# Editing a minibinder against a Chloroflexota flavodoxin-like protein

The target is a flavodoxin-like domain-containing protein from Chloroflexota.

Target sequence: MIRVFIFYDTRTGNTGQMARAVAEGANSVEGVEVVLKKVRGGPEKLADADAIIVGSPTRNAQPSRAIKRFLSTLSNVSLQNKVGTAFGSYGWSGEAVEIVKQNLAGLGVRVVDEGVRIKKRPDAEGLARCRELGQTVAQSCSPGHS

Starting binder: MATLHITNSRGKKSSLRVEDDPDAEEVIVSALLARARSASGGDGMRVKEVGRRRNRLFLFLVDPKTGASLNAVVEDKKRPAQAYQDRFLRLFQ

This is the structural model for those sequences.
């Protein structure tokens, strides 16, 4: 079974709404086990993951503190051969998504989706984009993919 | 921790695990609703059978017009199966 891990932080609930939509999209793919977890900023067990998707709001042009701490713990884990991407909400500028994608790529993750950035509260179209992201990432783990 | 296990009419499986999230009930409910809508092509799914064993809820959903079906198992260590049952019976009626 393909394992898709979705790690997120949220402050106002907007990124949390996005994370739930991403999980819904990934869960629509057959043969997929989705793990959805709000991180607290410490290390997480993810060596068995086929895909890693990280969600963060943008705060002060950066990912949230919890997401920054979570990413810093990944230096001890090889993420080579995994796929993933990022998502998140923002109020002003939305840099967190690109920063997270770059961090994941630097750890060996193949970034297979541009990610989703949503200003403030997600609307129905934005949540549909999040579902598509989850589906795309899960489908990228199909046999023959590497 | 809350889990949703789905088996479709072709025997293909998927699962969702939500860890230590205060909104876990909403995540599980939304995920099953979305899968049911996808399988039927609309809002036609109805609860055909329901079962409970300890804190697990078993659902068999069928759209009587299309014959589309799903089996679902829900378990939540923080919430009784009855709460999920009550909600799903309202959603799929």
């Amino acid at each position: 079974m393909i394992r898709v891990f979705i790690f997120y932080d949220t402050r106002t609930g907007n990124t949390g709404q996005m994370a739930r939509a991403v999980a819904e999209g990934a869960n629509s793919v057959e043969g997929v086990e989705v793990v959805l977890k709000k991180v607290r900023g410490g290390p997480e067990k993810l060596a068995d993951a086929d895909a890693i998707i990280v969600g963060s709001p943008t705060r002060n042009a950066q990912p949230s503190r919890a997401i920054k701490r979570f990413l810093s713990t990944l230096s001890n884990v090889s993420l080579q051969n995994k796929v993933g991407t990022a998502f998140g909400s923002y109020g002003w500028s939305g840099e967190a998504v690109e920063i997270v994608k770059q961090n994941l790529a630097g750890l060996g993750v193949r970034v297979v989706d541009e990610g989703v950035r949503i200003k403030k509260r997600p609307d129905a179209e934005g949540l549909a984009r999040c579902r598509e992201l989850g589906q795309t990432v899960a489908q990228s783990c199909s046999p023959g993919h590497s | 921790m809350a889990t949703l296990h789905i088996t479709n009419s072709r025997g293909k499986k998927s699962s969702l695990r939500v860890e230590d999230d205060p909104d876990a009930e909403e995540v599980i409910v939304s995920a099953l609703l979305a899968r049911a809508r996808s399988a039927s092509g609309g809002d036609g799914m109805r609860v055909k059978e329901v079962g409970r064993r300890r804190n697990r809820l078993f659902l068999f959903l069928v759209d009587p017009k299309t014959g589309a079906s799903l089996n679902a198992v829900v378990e939540d260590k923080k919430r009784p199966a009855q709460a999920y049952q009550d909600r799903f019976l309202r959603l799929f009626q």

All structures and binding outcomes here are computed predictions, and none has been measured.

## Trial 1: K13H/S15M/V18L

These edits share a binder strand. Lys13 makes a backbone hydrogen bond with the target's Gly31, Ser15 pairs likewise with Val32 and Val34, and Val18 grazes Leu36. Is there any binding benefit?

Prediction: None. The combination is a liability.

The backbone pairing survives, Met15 rests on the target's Glu33, Leu18 meets Leu36, and the binder's Arg17 gains a salt bridge to Glu33. These added contacts don't explain the decline, and the starting design remains the running best.

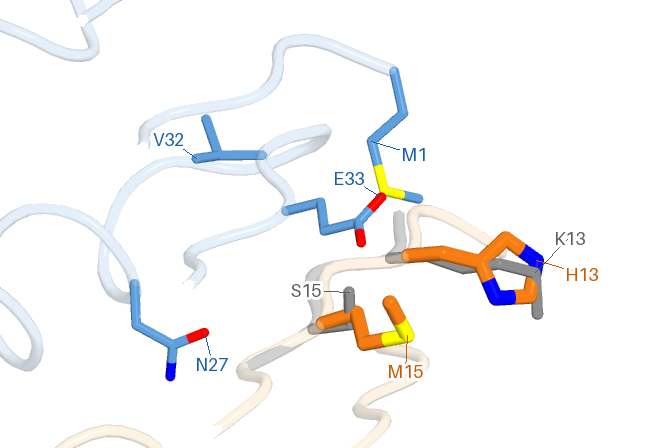
S15M and K13H near the target's Met1, Asn27, Val32 and Glu33, with old side chains gray, new ones orange and target residues blue. Dashes in these pictures mark polar contacts in a single prediction; only those that persist from model to model count as bonds in the text.

## Trial 2: N8S/D21K

The binder's Asn8 hydrogen-bonds to the target's Glu30, and its Asp21 to the target's Tyr8. Does this variant enhance binding?

Prediction: No, binding is diminished.

Both hydrogen bonds go. Ser8 hardly reaches Glu30, while Lys21 lies against the target's Leu36. Serine may be too short, and lysine may be unwelcome near the target's positively charged Arg20 and Lys37.

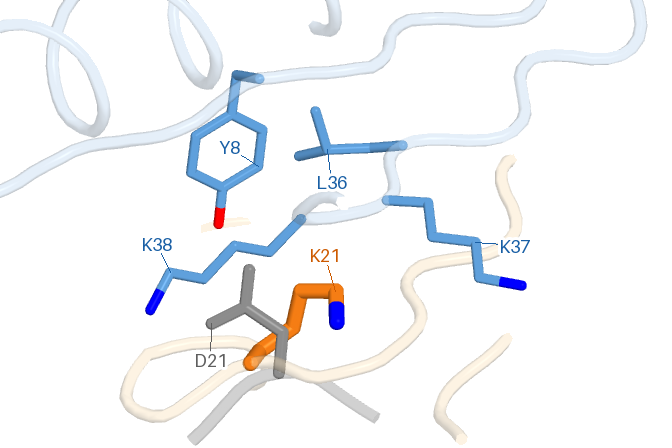
D21K with the target's Tyr8, Leu36, Lys37 and Lys38.

## Trial 3: N8H/S14N/S15F

In the binder, Asn8 bonds to the target's Glu30, Ser14 skims Asn27, Val29 and Val32, and Ser15 pairs with the target's strand. Does the variant show higher affinity than the running best?

Prediction: No, much lower.

Asn14 bonds to the backbone of the target's Asn27 and Val29, and Phe15 contacts Glu33. However, His8 finds no stable partner, the binder's Arg10 loses its salt bridge to Glu30, and its Arg35 loses a bond to Asn27. Disruption around this target loop may outweigh the gains.

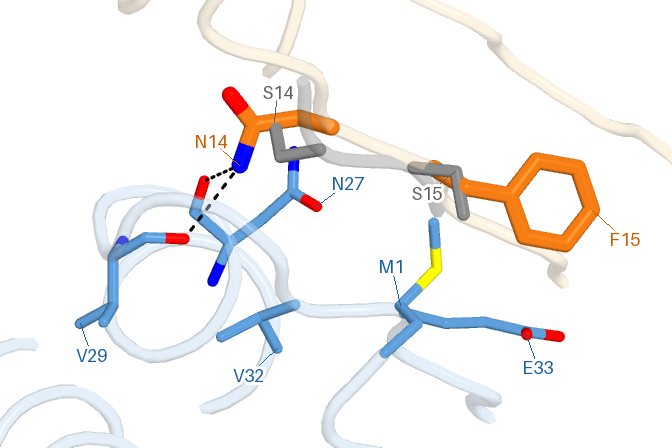
S15F and S14N beside the target's Met1, Asn27, Val29, Val32 and Glu33.

## Trial 4: S14R/R35I/F60D

The binder's Ser14 makes only glancing contacts, and Phe60 has no lasting ones. Its helical Arg35 bonds to the target's Asn27 backbone and leans on Ser28. Are the edits tolerated without loss of affinity?

Prediction: Yes, with affinity about unchanged.

Ile35 only brushes Asn27, but Arg14 now bonds to that backbone and lies against the target's Glu30. Asp60 stays off the interface. One arginine may be compensating for the other. With no clear gain, the edits are left behind.

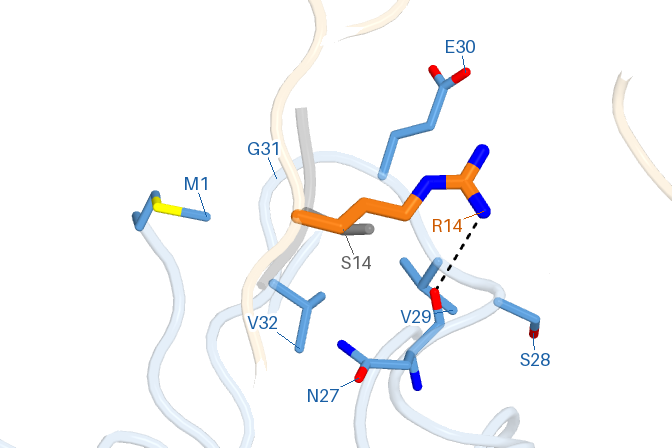
S14R with the target's Met1 and the stretch from Asn27 to Val32.

## Trial 5: L4R/S30T/A34L

The binder's Leu4, on its first strand, grazes the target's Asn27. On the binder's helix, Ser30 hydrogen-bonds to the target's Glu24, which Ala34 just reaches. Do these edits bring any binding benefit?

Prediction: None. They are a large liability.

Arg4 bonds to Asn27, and Leu34 contacts the target's Glu24 and Arg131. Thr30 touches Glu24 without the hydrogen bond, and the binder's Val27 leaves the target's Leu36. Branched threonine may seat the helix poorly, or a charge at position 4 may disturb the binder's fold.

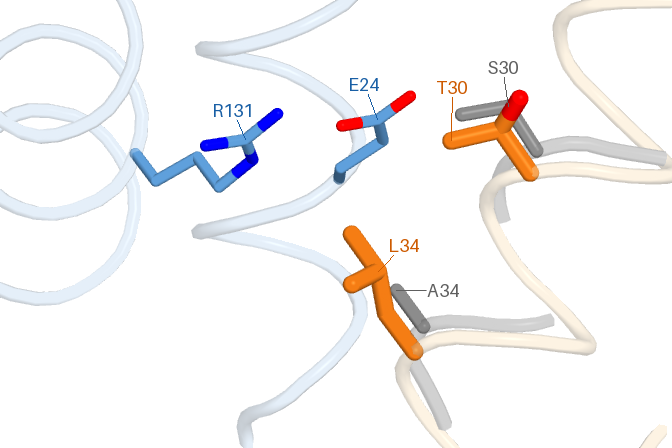
S30T and A34L facing the target's Glu24 and Arg131.

## Trial 6: V18I/E19D/R35S

The binder's Val18 skims the target's Leu36, while Glu19 pairs with the Leu36 backbone and forms a salt bridge with Lys37. Arg35 contacts the target's Asn27 and Ser28. Is binding enhanced?

Prediction: No, it is reduced.

Asp19 keeps the glutamate's contacts and Ile18 settles against Leu36, but Ser35 scarcely reaches Asn27. Unlike in trial 4, no new arginine takes over the lost hydrogen bond, which could account for the difference.

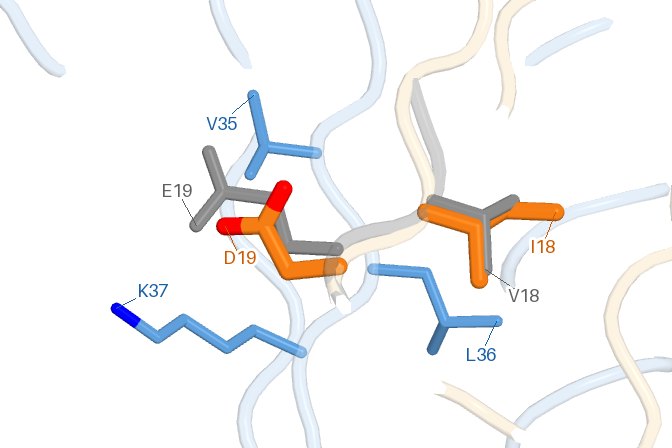
E19D and V18I along the target's Val35, Leu36 and Lys37.

## Trial 7: L4F/D23S/S30Y

In the binder, Leu4 brushes the target's Asn27, Asp23 forms a salt bridge with Arg20, and Ser30 bonds to Glu24. Does affinity exceed that of the running best?

Prediction: No, it falls far below.

Phe4 remains a marginal contact, while Ser23 and Tyr30 give up their predecessors' interactions. Small gains along the binder's strand don't make up for this. The grip on the target's helix probably suffers, perhaps because tyrosine is too bulky for the serine's place.

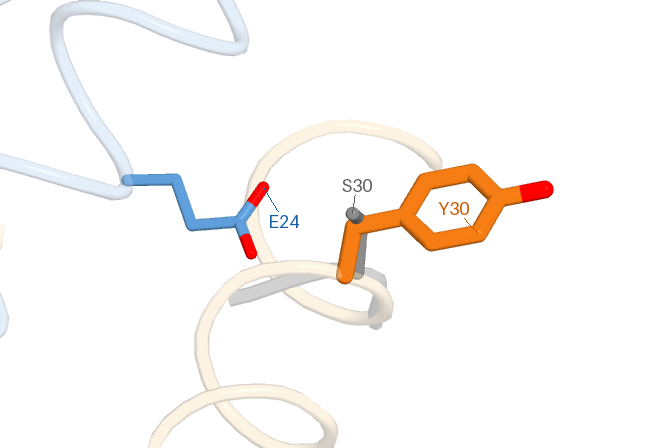
S30Y opposite the target's Glu24.

## Trial 8: K13L/E19I

The binder's Lys13 and Glu19 pair with the backbone of the target's Gly31 and Leu36, respectively, and Glu19 also has its salt bridge to Lys37. Can both change without costing affinity?

Prediction: Yes, affinity stays about level.

The backbone bonds persist, Leu13 reaches the target's Met1, and Ile19 rests on Lys37. The Lys37 salt bridge and the binder's Ser30 hydrogen bond disappear, while its Asp21 gains a salt bridge to the target's Arg20. Gains and losses may cancel, and the starting design stays the running best.

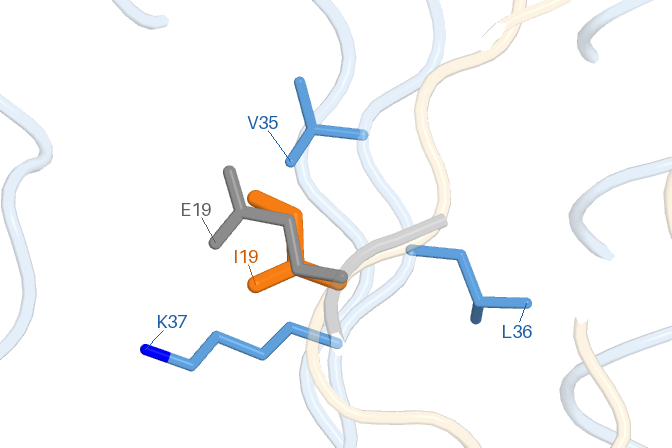
E19I beside the target's Val35, Leu36 and Lys37.

## Trial 9: K12S/S14F

The binder's Lys12 lies against the target's Glu30, and Ser14 lightly touches the neighboring Asn27, Val29 and Val32. Does binding benefit from this pair?

Prediction: No, it suffers badly.

Ser12 bonds to Glu30, and Phe14 presses on Asn27 and Glu30. Meanwhile the binder's Asn8 and Arg10 release Glu30, and its Lys13 loses the backbone bond to Gly31. The rigid ring may pry open this end of the strand pairing, where flexible arginine could fit.

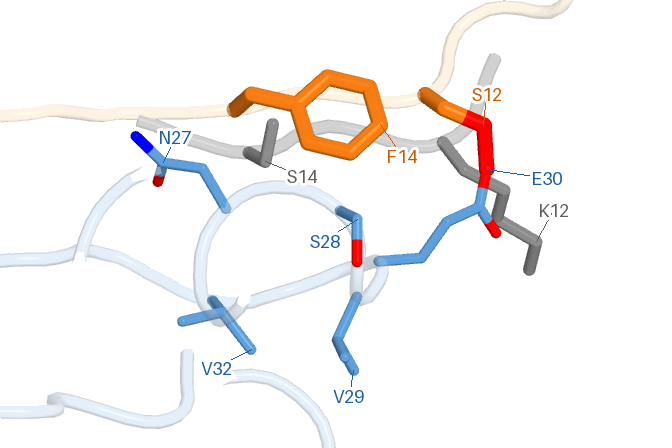
S14F and K12S near the target's Asn27, Ser28, Val29, Glu30 and Val32.

## Trial 10: S15F/R17E/D23E

The binder's Ser15 and Arg17 pair with the target's strand, with Arg17 also resting on Val35. Asp23 has a salt bridge to the target's Arg20. Does the variant enhance binding?

Prediction: No, binding is greatly diminished.

The pairing holds and Phe15 meets the target's Glu33, but Glu23 touches Arg20 without a salt bridge, and the binder's Ser30 loses its hydrogen bond. Glu17 also puts negative charge near Glu33, so repulsion may contribute.

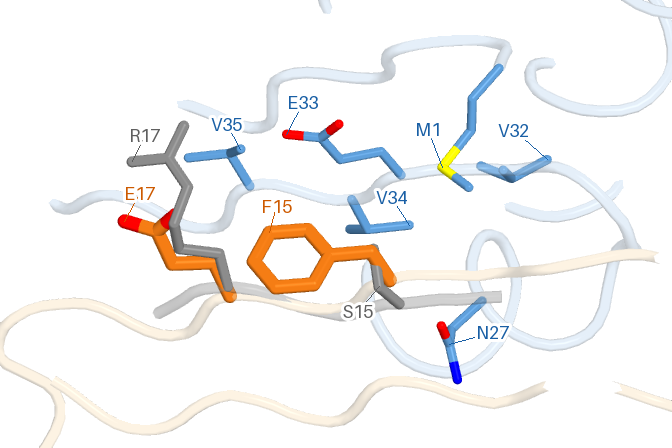
S15F and R17E with the target's Met1, Asn27 and Val32 through Val35.

## Trial 11: R10H/V27E/S30G

The binder's Arg10 forms a salt bridge with the target's Glu30. On the binder's helix, Val27 nestles against the target's Arg20 and Leu36, and Ser30 bonds to Glu24. Is affinity higher than for the running best?

Prediction: No, it is far lower.

The binder cannot be placed reliably on the target, so its new contacts are unknown. A charge beside greasy Leu36 and a helix-loosening glycine are both plausible causes.

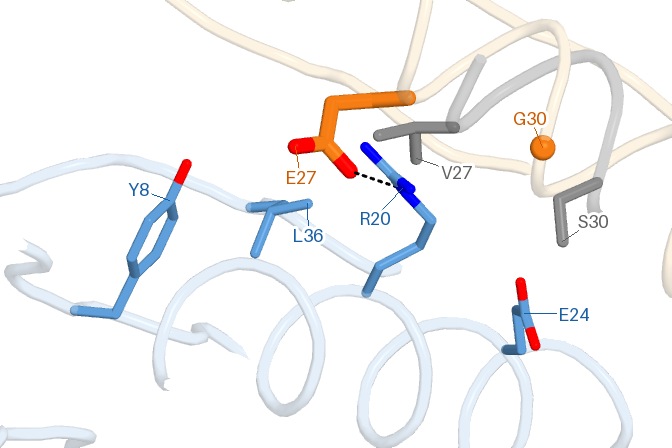
V27E and S30G with the target's Tyr8, Arg20, Glu24 and Leu36.

## Trial 12: K13Y/D20N/A34L

The binder's Lys13 bonds to the target's Gly31 through its backbone, Asp20 sits in a loop without a steady partner, and Ala34 grazes the target's Glu24. Is this set tolerated without loss of affinity?

Prediction: Yes, and affinity even improves.

Tyr13 keeps the backbone bond and contacts the target's Met1, while Leu34 rests on Glu24. Asn20 hydrogen-bonds to the target's Arg40 and the backbone of Lys38, and the binder's Glu19 gains a backbone bond to Lys38 too.

The longer strand pairing is a likely contributor, though no edit is isolated. Leu34's presence here suggests that trial 5 suffered from its other edits. All three are carried forward as the new running best.

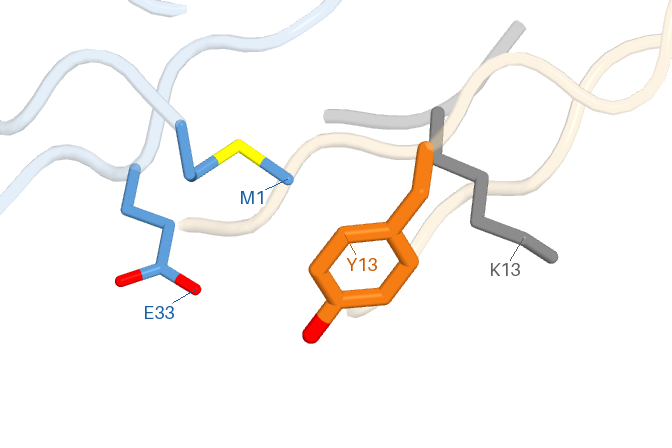
K13Y next to the target's Met1 and Glu33.

## Trial 13: S15K/A31N

The binder's Ser15 pairs with the target's Val32 and Val34, and its helical Ala31 skims Glu24 and Asn27. Is there a binding benefit over the new running best?

Prediction: No benefit, no harm.

Lys15 and the binder's Arg17 form salt bridges with the target's Glu33, while Asn31 touches Glu24 and bonds to Asn27. Such polar contacts may only repay the cost of displacing water. Neither edit is kept.

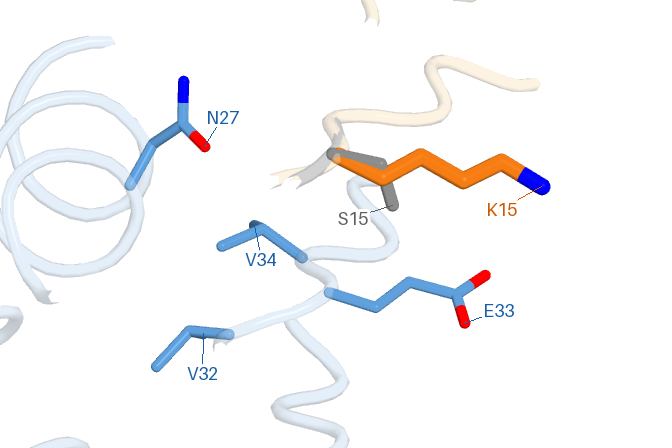
S15K among the target's Asn27, Val32, Glu33 and Val34.

## Trial 14: R17W/V18I/N20W

The binder's Arg17 pairs with the target's strand and touches Val35, Val18 now rests on Leu36, and Asn20 holds Lys38 and Arg40. Is binding enhanced by this variant?

Prediction: No, it drops sharply.

Trp17 contacts the target's Glu33 and Val35, and Ile18 stays on Leu36. Trp20 has no stable target contact, however, and the binder's Glu19 loses its backbone bond to Lys38. Undoing the extended pairing probably contributes.

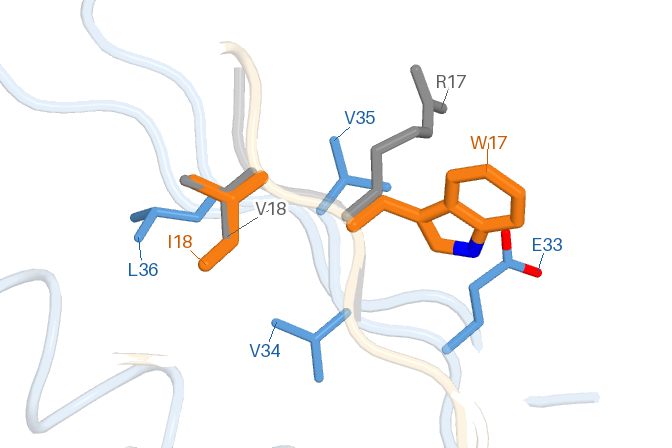
R17W and V18I along the target's Glu33 through Leu36.

## Trial 15: D21G/A31Q/L34Q

The binder's Asp21 bonds to the target's Tyr8 and, in the running best, forms a salt bridge with Arg20. Ala31 grazes the target's Glu24 and Asn27, and Leu34 leans on Glu24. Does the variant surpass the running best in affinity?

Prediction: No, it falls well short.

Gln31 bonds to Asn27 and the Glu24 backbone, but Gln34 makes only faint contacts and Gly21 no steady ones. The binder's Glu19 and Asn20 also lose their bonds to the target's Lys38 backbone, suggesting that Asp21 helps hold this loop in place.

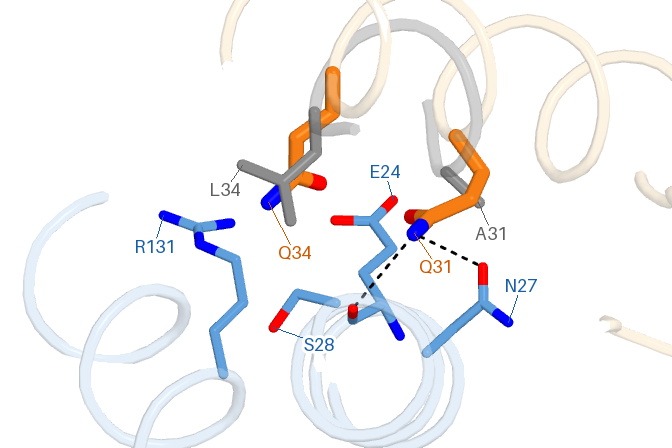
A31Q and L34Q facing the target's Glu24, Asn27, Ser28 and Arg131.

## Trial 16: S14T/S15D/R17W

The binder's Ser14 brushes the target between Asn27 and Val32, while Ser15 and Arg17 pair with its strand on either side of Val34. Are these edits tolerated without weakening binding?

Prediction: No, much affinity is lost.

Thr14 bonds to the target's Asn27, and the backbone pairing remains. But Asp15 sits close to the like-charged Glu33, just as Trp17 removes a nearby positive charge. Repulsion is a likely factor, consistent with lysine being tolerated at position 15.

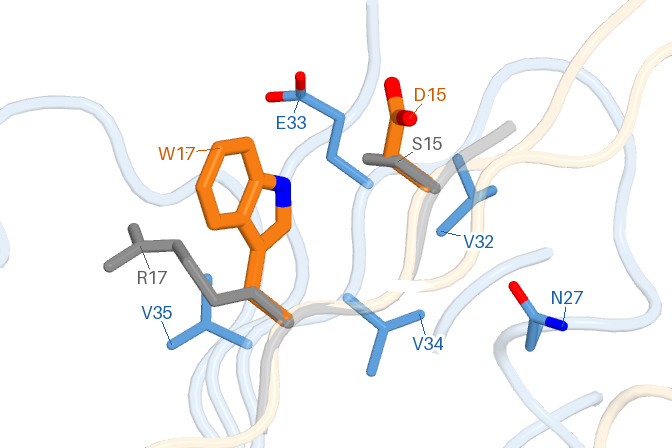
S15D and R17W with the target's Asn27 and Val32 through Val35.

## Trial 17: R10H/D23H

Both binder residues sit in loops and make salt bridges, Arg10 with the target's Glu30 and Asp23 with Arg20. Is there any binding benefit from the two histidines?

Prediction: Yes, binding benefits.

His10 has no steady partner, His23 lies against Arg20, and the binder's Val27 leaves Leu36. Along the binder's strand, Lys12 gains contact with the target's Gly31, Ser14 bonds to the Gly31 backbone, and Tyr13 reaches Glu33.

A snugger strand may outweigh the lost salt bridges, though the edits' shares are unknown. The result also points to V27E or S30G as the trouble in trial 11. Both histidines are kept.

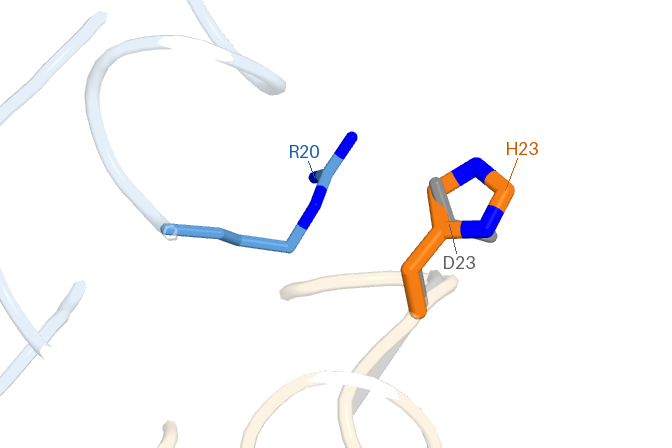
D23H beside the target's Arg20.

## The final design

The overall best is the trial 17 design, carrying R10H/K13Y/D20N/D23H/A34L. It is predicted to bind far better than the starting design, with a confidently modelled interface.

Final sequence: MATLHITNSHGKYSSLRVENDPHAEEVIVSALLLRARSASGGDGMRVKEVGRRRNRLFLFLVDPKTGASLNAVVEDKKRPAQAYQDRFLRLFQ

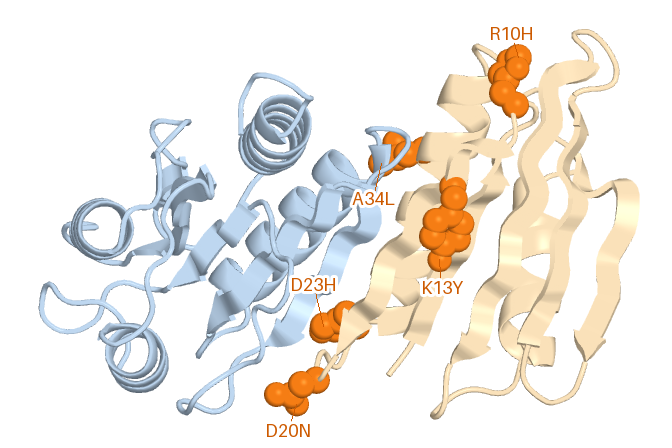
The whole final complex, with the target pale blue, the binder pale orange and side chains that differ from the start as orange spheres.

## What this target wants from a binder

The predictions favor a strand that pairs with the target from Gly31 to Lys38, through the backbone of binder positions 13, 15, 17 and 19. Because edits came in groups, side-chain preferences are inferences. On that strand, the favored design has Tyr13 against the target's Met1, small serines at 14 and 15, Val18, and Arg17 near the target's acidic Glu33.

At either end, the models favor compact polar residues: the binder's Asn8 for the target's Glu30, Asn20 for Lys38 and Arg40, and Asp21 for Tyr8 and Arg20. The salt bridges from binder positions 10, 19 and 23 appear replaceable in some combinations.

Against the target's helix, they favor the binder's His23 and nonpolar Val27 on Arg20, small Ser30 and larger Leu34 on Glu24, and Arg35 reaching the Asn27 backbone.

The predictions argue against acidic residues at binder positions 15, 17 and 27, bulky aromatics at 14, 15, 17, 20 and 30, and replacing Asn8, Asp21 or Ser30. Extra contacts alone are a poor guide, and seem most useful when the strand pairing and its end anchors stay intact.